Engineer: The target is an MPN domain-containing protein, with this sequence: MNRKEYRFYAYKLHMVKEQEILFLGGDSINNSASSSKLIKKVIRELGQTDRENFVVVMLNTKLKPIGANLVSTGSLAQCMVQPREIIKAALNMPCKALILGHNHPSGDPSPSVEDKLITLMIMASAHLFDVQILDHLIVDMDSDAYQSFADEKIIEDTKHKVRGVMDQISRL

The starting minibinder is: MSEAAKQRALALFADRLAAFLMKALEFLRLEPGSPENREAYAQVRRMSDEILEEMGAVGPGVYQAAKDFLDDVIREIEEANQ

The two are predicted to dock like this:
């Protein structure tokens, strides 16, 4: 009996295109209004508008969308958004930046504490891979209402919370 | 402090922060006032205390920065649970 044989599989990694998304704006995604329209388009194309959907849009260095991914459908409590799912999508594309987005079925775009903590986790993880989180958009699928974490300085505040401790350690 | 000691402190903080945030999210997702919700909150507080003890051993400036951060998160999750 050969006890030293060990067998395992070799794998190849590849992206599979699911569908094409036509975005008639044509412009670089460089402000919250254009970001919100793109996020709504992605949710409408890939998600189910009667429930929460969390999506990620991958951007190149010119802020052009190069891919989108539906991360989860259903409440964030039912389908925990994990940083590894976001980072996995980003690492399979030549992207430099991400825009996060989700909808509230209620139509109220106000961010919850849960939304803020999830964003904090994703930003910390993405930083390790040199991937920038530009914004997190909460959108209403039935109107033009949205909230931008960047516009409300939440992205900036999140960076300060984590970096504050790390900066103190580095100064020692 | 040596560069190795700084790297160990950074790694320790990152590890503890990840666990703390996951438990804070669990607390928010559990029914307010349920036994599971109360246990998750107790664990959040325990994890905060452990982080502060560990960061205090690194230095008083690190302790204070960690305290400010953790207290802010705890305050936000307490308010959201009302």
């Amino acid at each position: 009996m050969n006890r030293k044989e060990y067998r395992f599989y070799a794998y190849k990694l590849h992206m599979v295109k699911e569908q094409e998304i036509l975005f008639l704006g044509g412009d670089s995604i460089n402000n919250s209004a254009s970001s919100s329209k793109l996020i709504k388009k992605v949710i409408r194309e890939l998600g189910q508008t009667d429930r929460e959907n969390f999506v990620v849009v991958m951007l190149n260095t010119k802020l052009k969308p190069i891919g989108a991914n539906l991360v989860s459908t259903g409440s964030l409590a039912q389908c925990m958004v994990q940083p590894r799912e976001i980072i996995k999508a980003a690492l399979n594309m030549p992207c430099k930046a991400l825009i996060l987005g989700h909808n509230h079925p209620s139509g109220d775009p106000s961010p919850s504490v849960e939304d803020k903590l999830i964003t904090l986790m994703i930003m910390a993880s993405a930083h390790l891979f040199d991937v920038q989180i530009l914004d997190h958009l909460i959108v209403d699928m039935d109107s033009d209402a949205y909230q931008s974490f960047a516009d409300e300085k939440i992205i900036e505040d999140t960076k300060h919370k984590v970096r504050g401790v790390m900066d103190q350690i580095s100064r020692l | 402090m040596s560069e190795a000691a700084k790297q160990r402190a950074l790694a320790l903080f990152a590890d503890r922060l990840a666990a703390f945030l996951m438990k804070a999210l669990e607390f928010l997702r559990l029914e307010p006032g349920s036994p599971e919700n109360r246990e998750a909150y107790a664990q959040v507080r325990r994890m905060s205390d452990e982080i502060l003890e560990e960061m205090g051993a690194v230095g008083p400036g690190v302790y204070q920065a960690a305290k400010d951060f953790l207290d802010d998160v705890i305050r936000e999750i307490e308010e959201a649970n009302q």

Analyst: All structures and outcomes here are a model's predictions, likely but not verified by measurement.

Engineer: Would L28K in the binder be a gain or a loss for binding?

Analyst: A predicted loss. L28, on helix 1, rests against target V113 and E114, and with lysine the binder has no reliable modelled placement. A charge probably suits this spot less than leucine's hydrocarbon. The starting design remains the current lead.

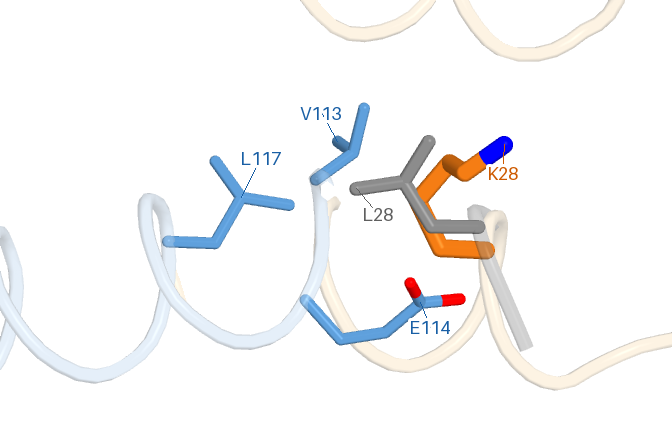
Binder substitution L28K beside target V113, E114 and L117, with the old side chain gray, the new one orange and target residues blue. Each close-up shows one of several predicted models, with close polar atoms joined by dashes; only those that persist from model to model count as bonds in the text.

Engineer: With L25I, would the binder hold the target more firmly?

Analyst: Yes, far more firmly in the model. This helix 1 position keeps target E114, L117 and I118 and trades M121 for M80. Binder A14 also reaches target L128, binder F69 meets target V165, and binder R29 hydrogen-bonds to the target's C79 backbone. Branching nearer the backbone may seat the whole helix better. This becomes the current lead.

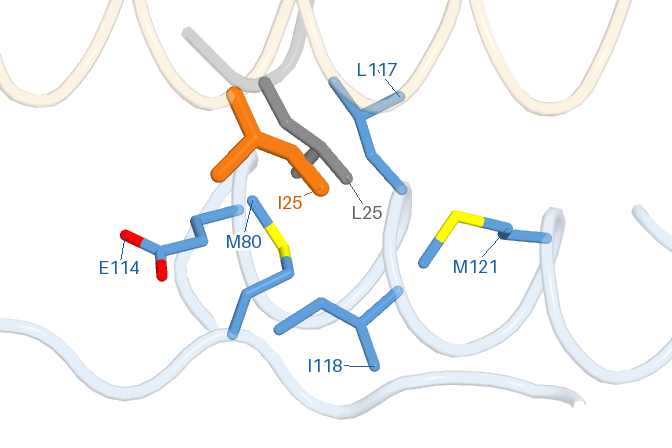
L25I among target M80, E114, L117, I118 and M121.

Engineer: Is E76Q bad news for binding?

Analyst: Neither good nor bad, by prediction. On helix 3, glutamate only grazes target V113, and glutamine grazes V113 and K161. Binder V73 gains contact with target L117, but the charge seems to matter little here. E76 stays.

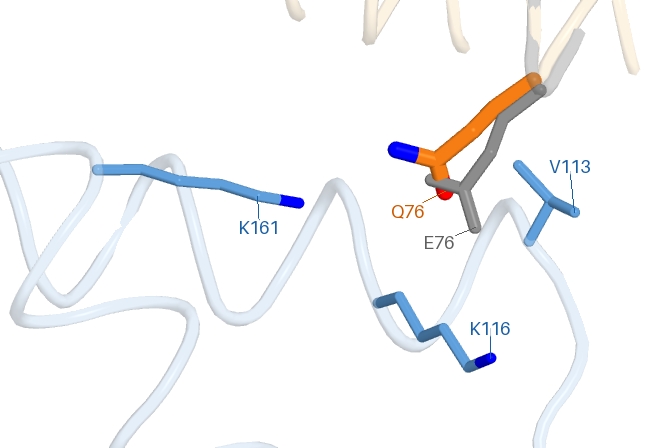
E76Q with target V113, K116 and K161.

Engineer: True or false: K6V weakens binding.

Analyst: False; predicted binding barely shifts. K6, on helix 1, hydrogen-bonds to the backbone of target S170 and L172. Valine instead lies against I169 and S170, while binder A9 and F69 lose contact with target I169 and V165, respectively. Its nonpolar contact may offset the losses. The current lead keeps K6.

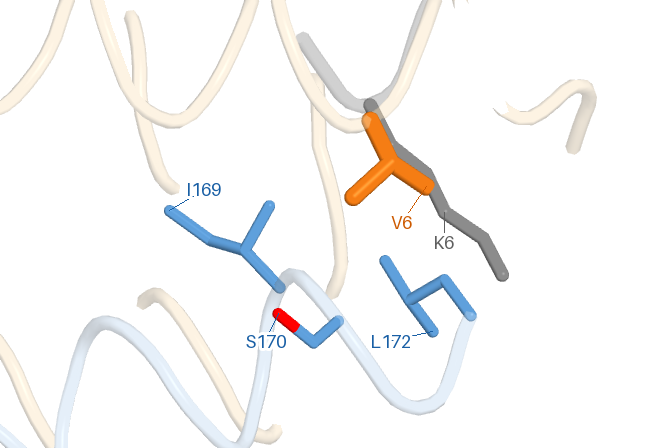
K6V beside target I169, S170 and L172.

Engineer: Is I25F a gain or a loss?

Analyst: A large predicted loss. Phenylalanine touches everything isoleucine does, plus target M121. However, binder A14 leaves target L128, and binder R29 loses its hydrogen bond to target C79 and its packing against E114. The bulky ring probably props the helix away from the target, so I25 stays.

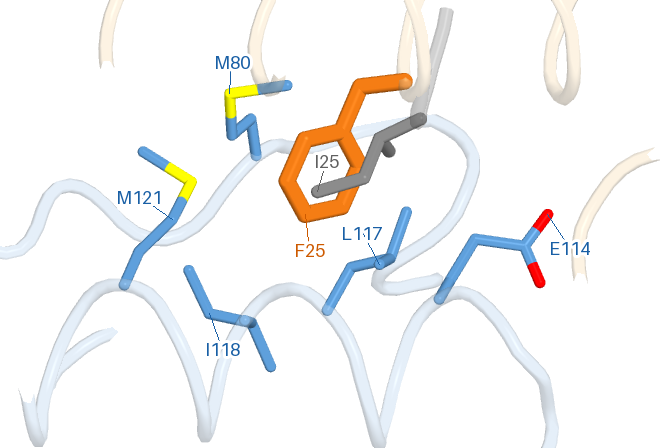
I25F among target M80, E114, L117, I118 and M121.

Engineer: Would V62L give a firmer hold?

Analyst: No, the expected hold is weaker. V62, on helix 3, sits against target Q168 and I169, and leucine keeps only I169. Binder V58 and V73 pick up target L172 and L117, respectively, but binder A9 loses target I169. The longer side chain may disturb the fit there. V62 is retained.

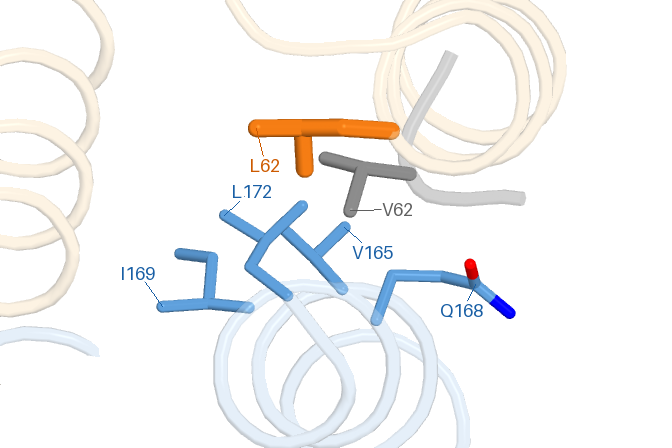
V62L near target V165, Q168, I169 and L172.

Engineer: Is L28R bad news for the binder?

Analyst: Yes, very bad news for predicted binding. Arginine still touches target V113 and E114 and adds a salt bridge to E114. Yet binder I25 and R29 stop packing against that glutamate, and R29 loses its bond to target C79. The new pairing seems to displace its neighbours. Both positive residues tried here fare worse than leucine, which stays.

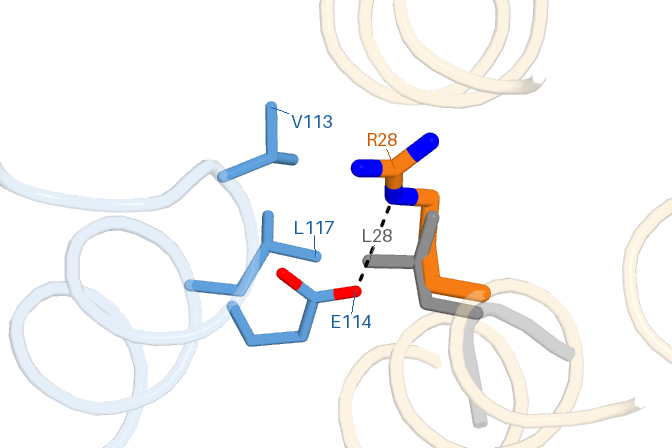
L28R beside target V113, E114 and L117.

Engineer: True or false: F69E makes this a weaker binder.

Analyst: False, it is predicted to be stronger. On helix 3, phenylalanine touches target L120, K161 and V165, while glutamate keeps only K161. Meanwhile binder E76 forms a salt bridge with that lysine and binder V73 meets target L117, though binder F13 loses target M166. An acidic surface near the lysine plausibly outweighs the lost ring. F69E joins L25I in the current lead.

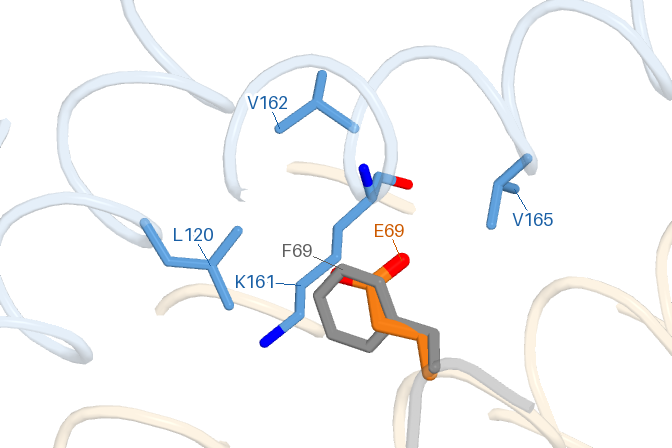
F69E with target L120, K161, V162 and V165.

Engineer: Would R29I be a gain or a loss?

Analyst: A loss, in the model. In the current lead, R29 on helix 1 hydrogen-bonds to the backbone of target L76, touches target A77 and M80, and forms a salt bridge with E114. Isoleucine reaches only target Q78, although binder I25 gains target A77. A short nonpolar side chain appears ill suited to spanning the loop and the acidic residue. R29 stays.

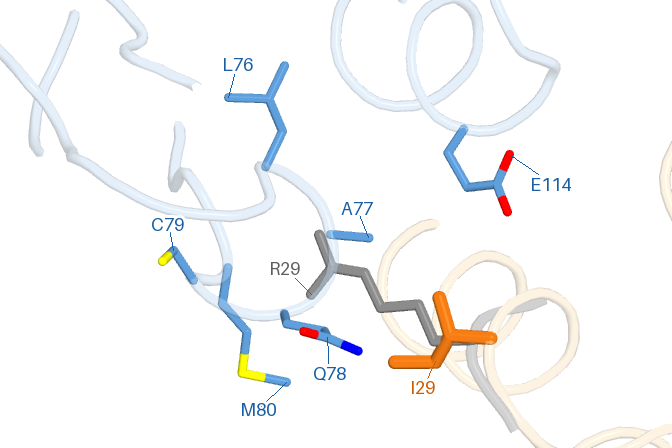
R29I beside target loop residues L76 to M80 and target E114.

Engineer: With R29K instead, would the binder hold on more firmly?

Analyst: No, about as firmly as before, by prediction. Lysine touches only target C79, and binder M22 and I25 both lose target M80. The contacts don't explain why this costs so little; perhaps a long, positive side chain matters more than any particular bond. The current lead is unchanged.

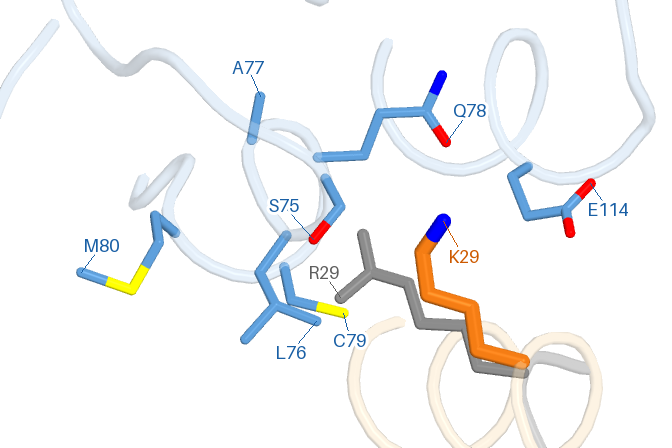
R29K beside target residues S75 to M80 and E114.

Engineer: Does I77Q spell bad news for binding?

Analyst: Yes, predicted binding is much weaker. Binder I77, on helix 3, only brushes target V113 and L117, and the glutamine variant cannot be placed on the target with confidence. Such light contact hardly explains the drop. Isoleucine may support the binder's own hydrophobic core, and it is kept.

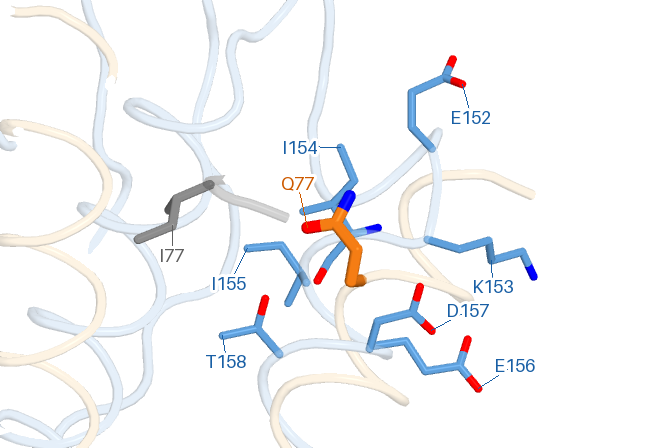
I77Q, overlaid on the earlier design's pose, with target residues E152 to T158.

Engineer: True or false: L21D weakens the binder's grip.

Analyst: True, the modelled grip is far weaker. L21, on helix 1, covers target L117, L120 and M121, and aspartate keeps only M121. Binder I25 also loses target I118, and binder L28 and R29 stop packing against target E114. Burying a charge on this greasy patch probably costs hydration with no partner to repay it. L21 stays.

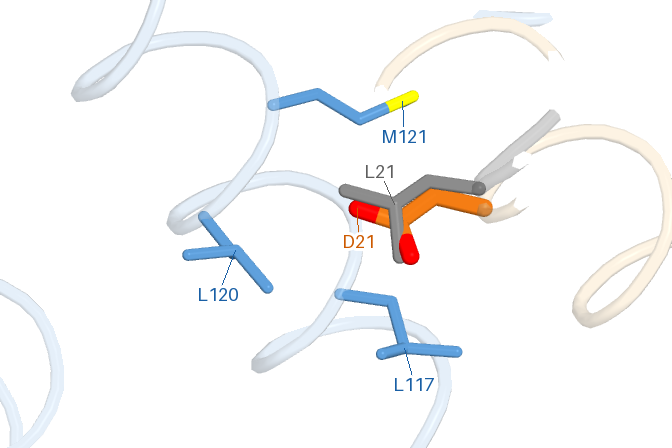
L21D facing target L117, L120 and M121.

Engineer: Is the substitution L10E a gain or a loss?

Analyst: A predicted gain. Glutamate on helix 1 keeps leucine's contacts with target M166 and I169. Binder F13 regains M166 and binder D72 forms a salt bridge with target K161, while binder R29 loses its packing against target E114. Glutamate's carbon stem may preserve the local fit as the binder settles differently. This step carries into the current lead.

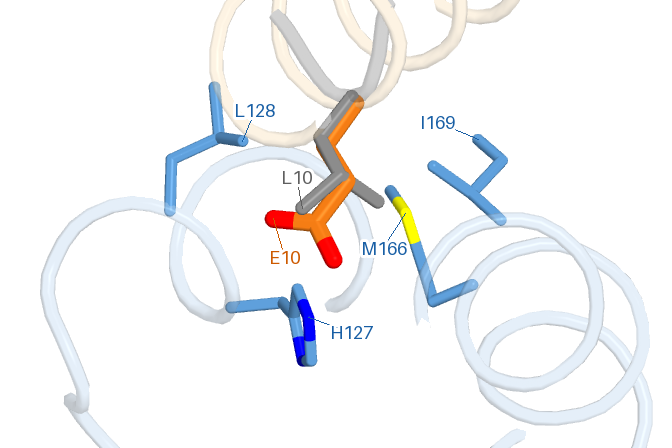
L10E near target H127, L128, M166 and I169.

Engineer: Would E10D make the hold firmer?

Analyst: No, less firm in the model. Aspartate hydrogen-bonds to target H127 and keeps M166, but loses I169. Binder L17, I25 and R29 gain target A124, M121 and M80, respectively. Against that, binder K6 loses its bond to target L172, and binder F13 and A18 lose target M166 and M121. With the charge unchanged, the shorter reach is the likely cause. E10 stays.

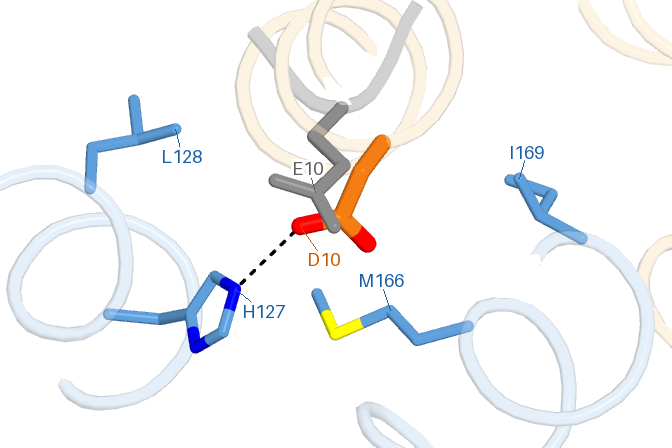
E10D near target H127, L128, M166 and I169.

Engineer: Is A4E bad news for binding?

Analyst: Neither good nor bad, as computed. Neither residue makes lasting contact with the target from this helix 1 position, which probably explains the indifference. A4 is kept.

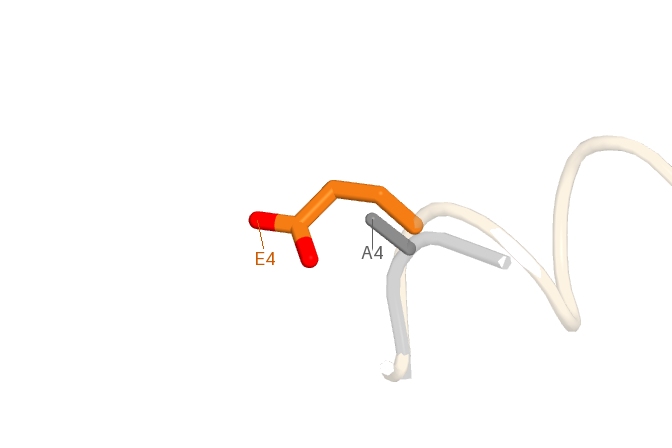
A4E on the binder, with no target residue close enough to draw.

Engineer: Which design is best overall?

Analyst: The one carrying L25I, F69E and L10E. It is predicted to bind far better than the start, with a confidently modelled interface. Its sequence is: MSEAAKQRAEALFADRLAAFLMKAIEFLRLEPGSPENREAYAQVRRMSDEILEEMGAVGPGVYQAAKDELDDVIREIEEANQ

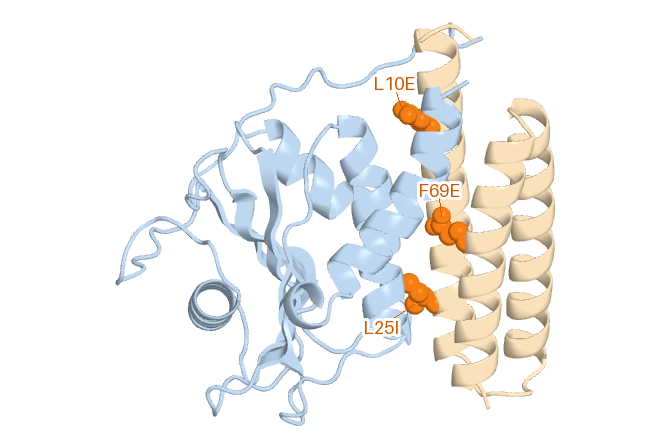
The whole final complex, with the target pale blue, the binder pale orange and side chains that differ from the start as orange spheres.

Engineer: What does this target want from a binder?

Analyst: The predictions favor a closely fitted nonpolar face on helix 1. Binder L21, I25 and L28 cover the target helix from V113 to M121, with isoleucine preferred to leucine or phenylalanine at 25. Binder position 29, near target E114 and the loop around C79, favors a long positive side chain, either arginine or lysine.

Along target V165 to L172, binder A9, F13, V62 and A65 supply nonpolar contacts, and position 10 does best with glutamate, which offers both charge and reach. On helix 3, the predictions favor acidic E69, D72 and E76 around target K161, though only the glutamate at 69 is shown to help by a substitution.

The things to avoid on the binder are aspartate at 10 or 21, positive charge at 28, a bulky ring at 25, isoleucine at 29, leucine at 62 and glutamine at 77. An added salt bridge or hydrogen bond need not improve predicted binding when the packing around it suffers.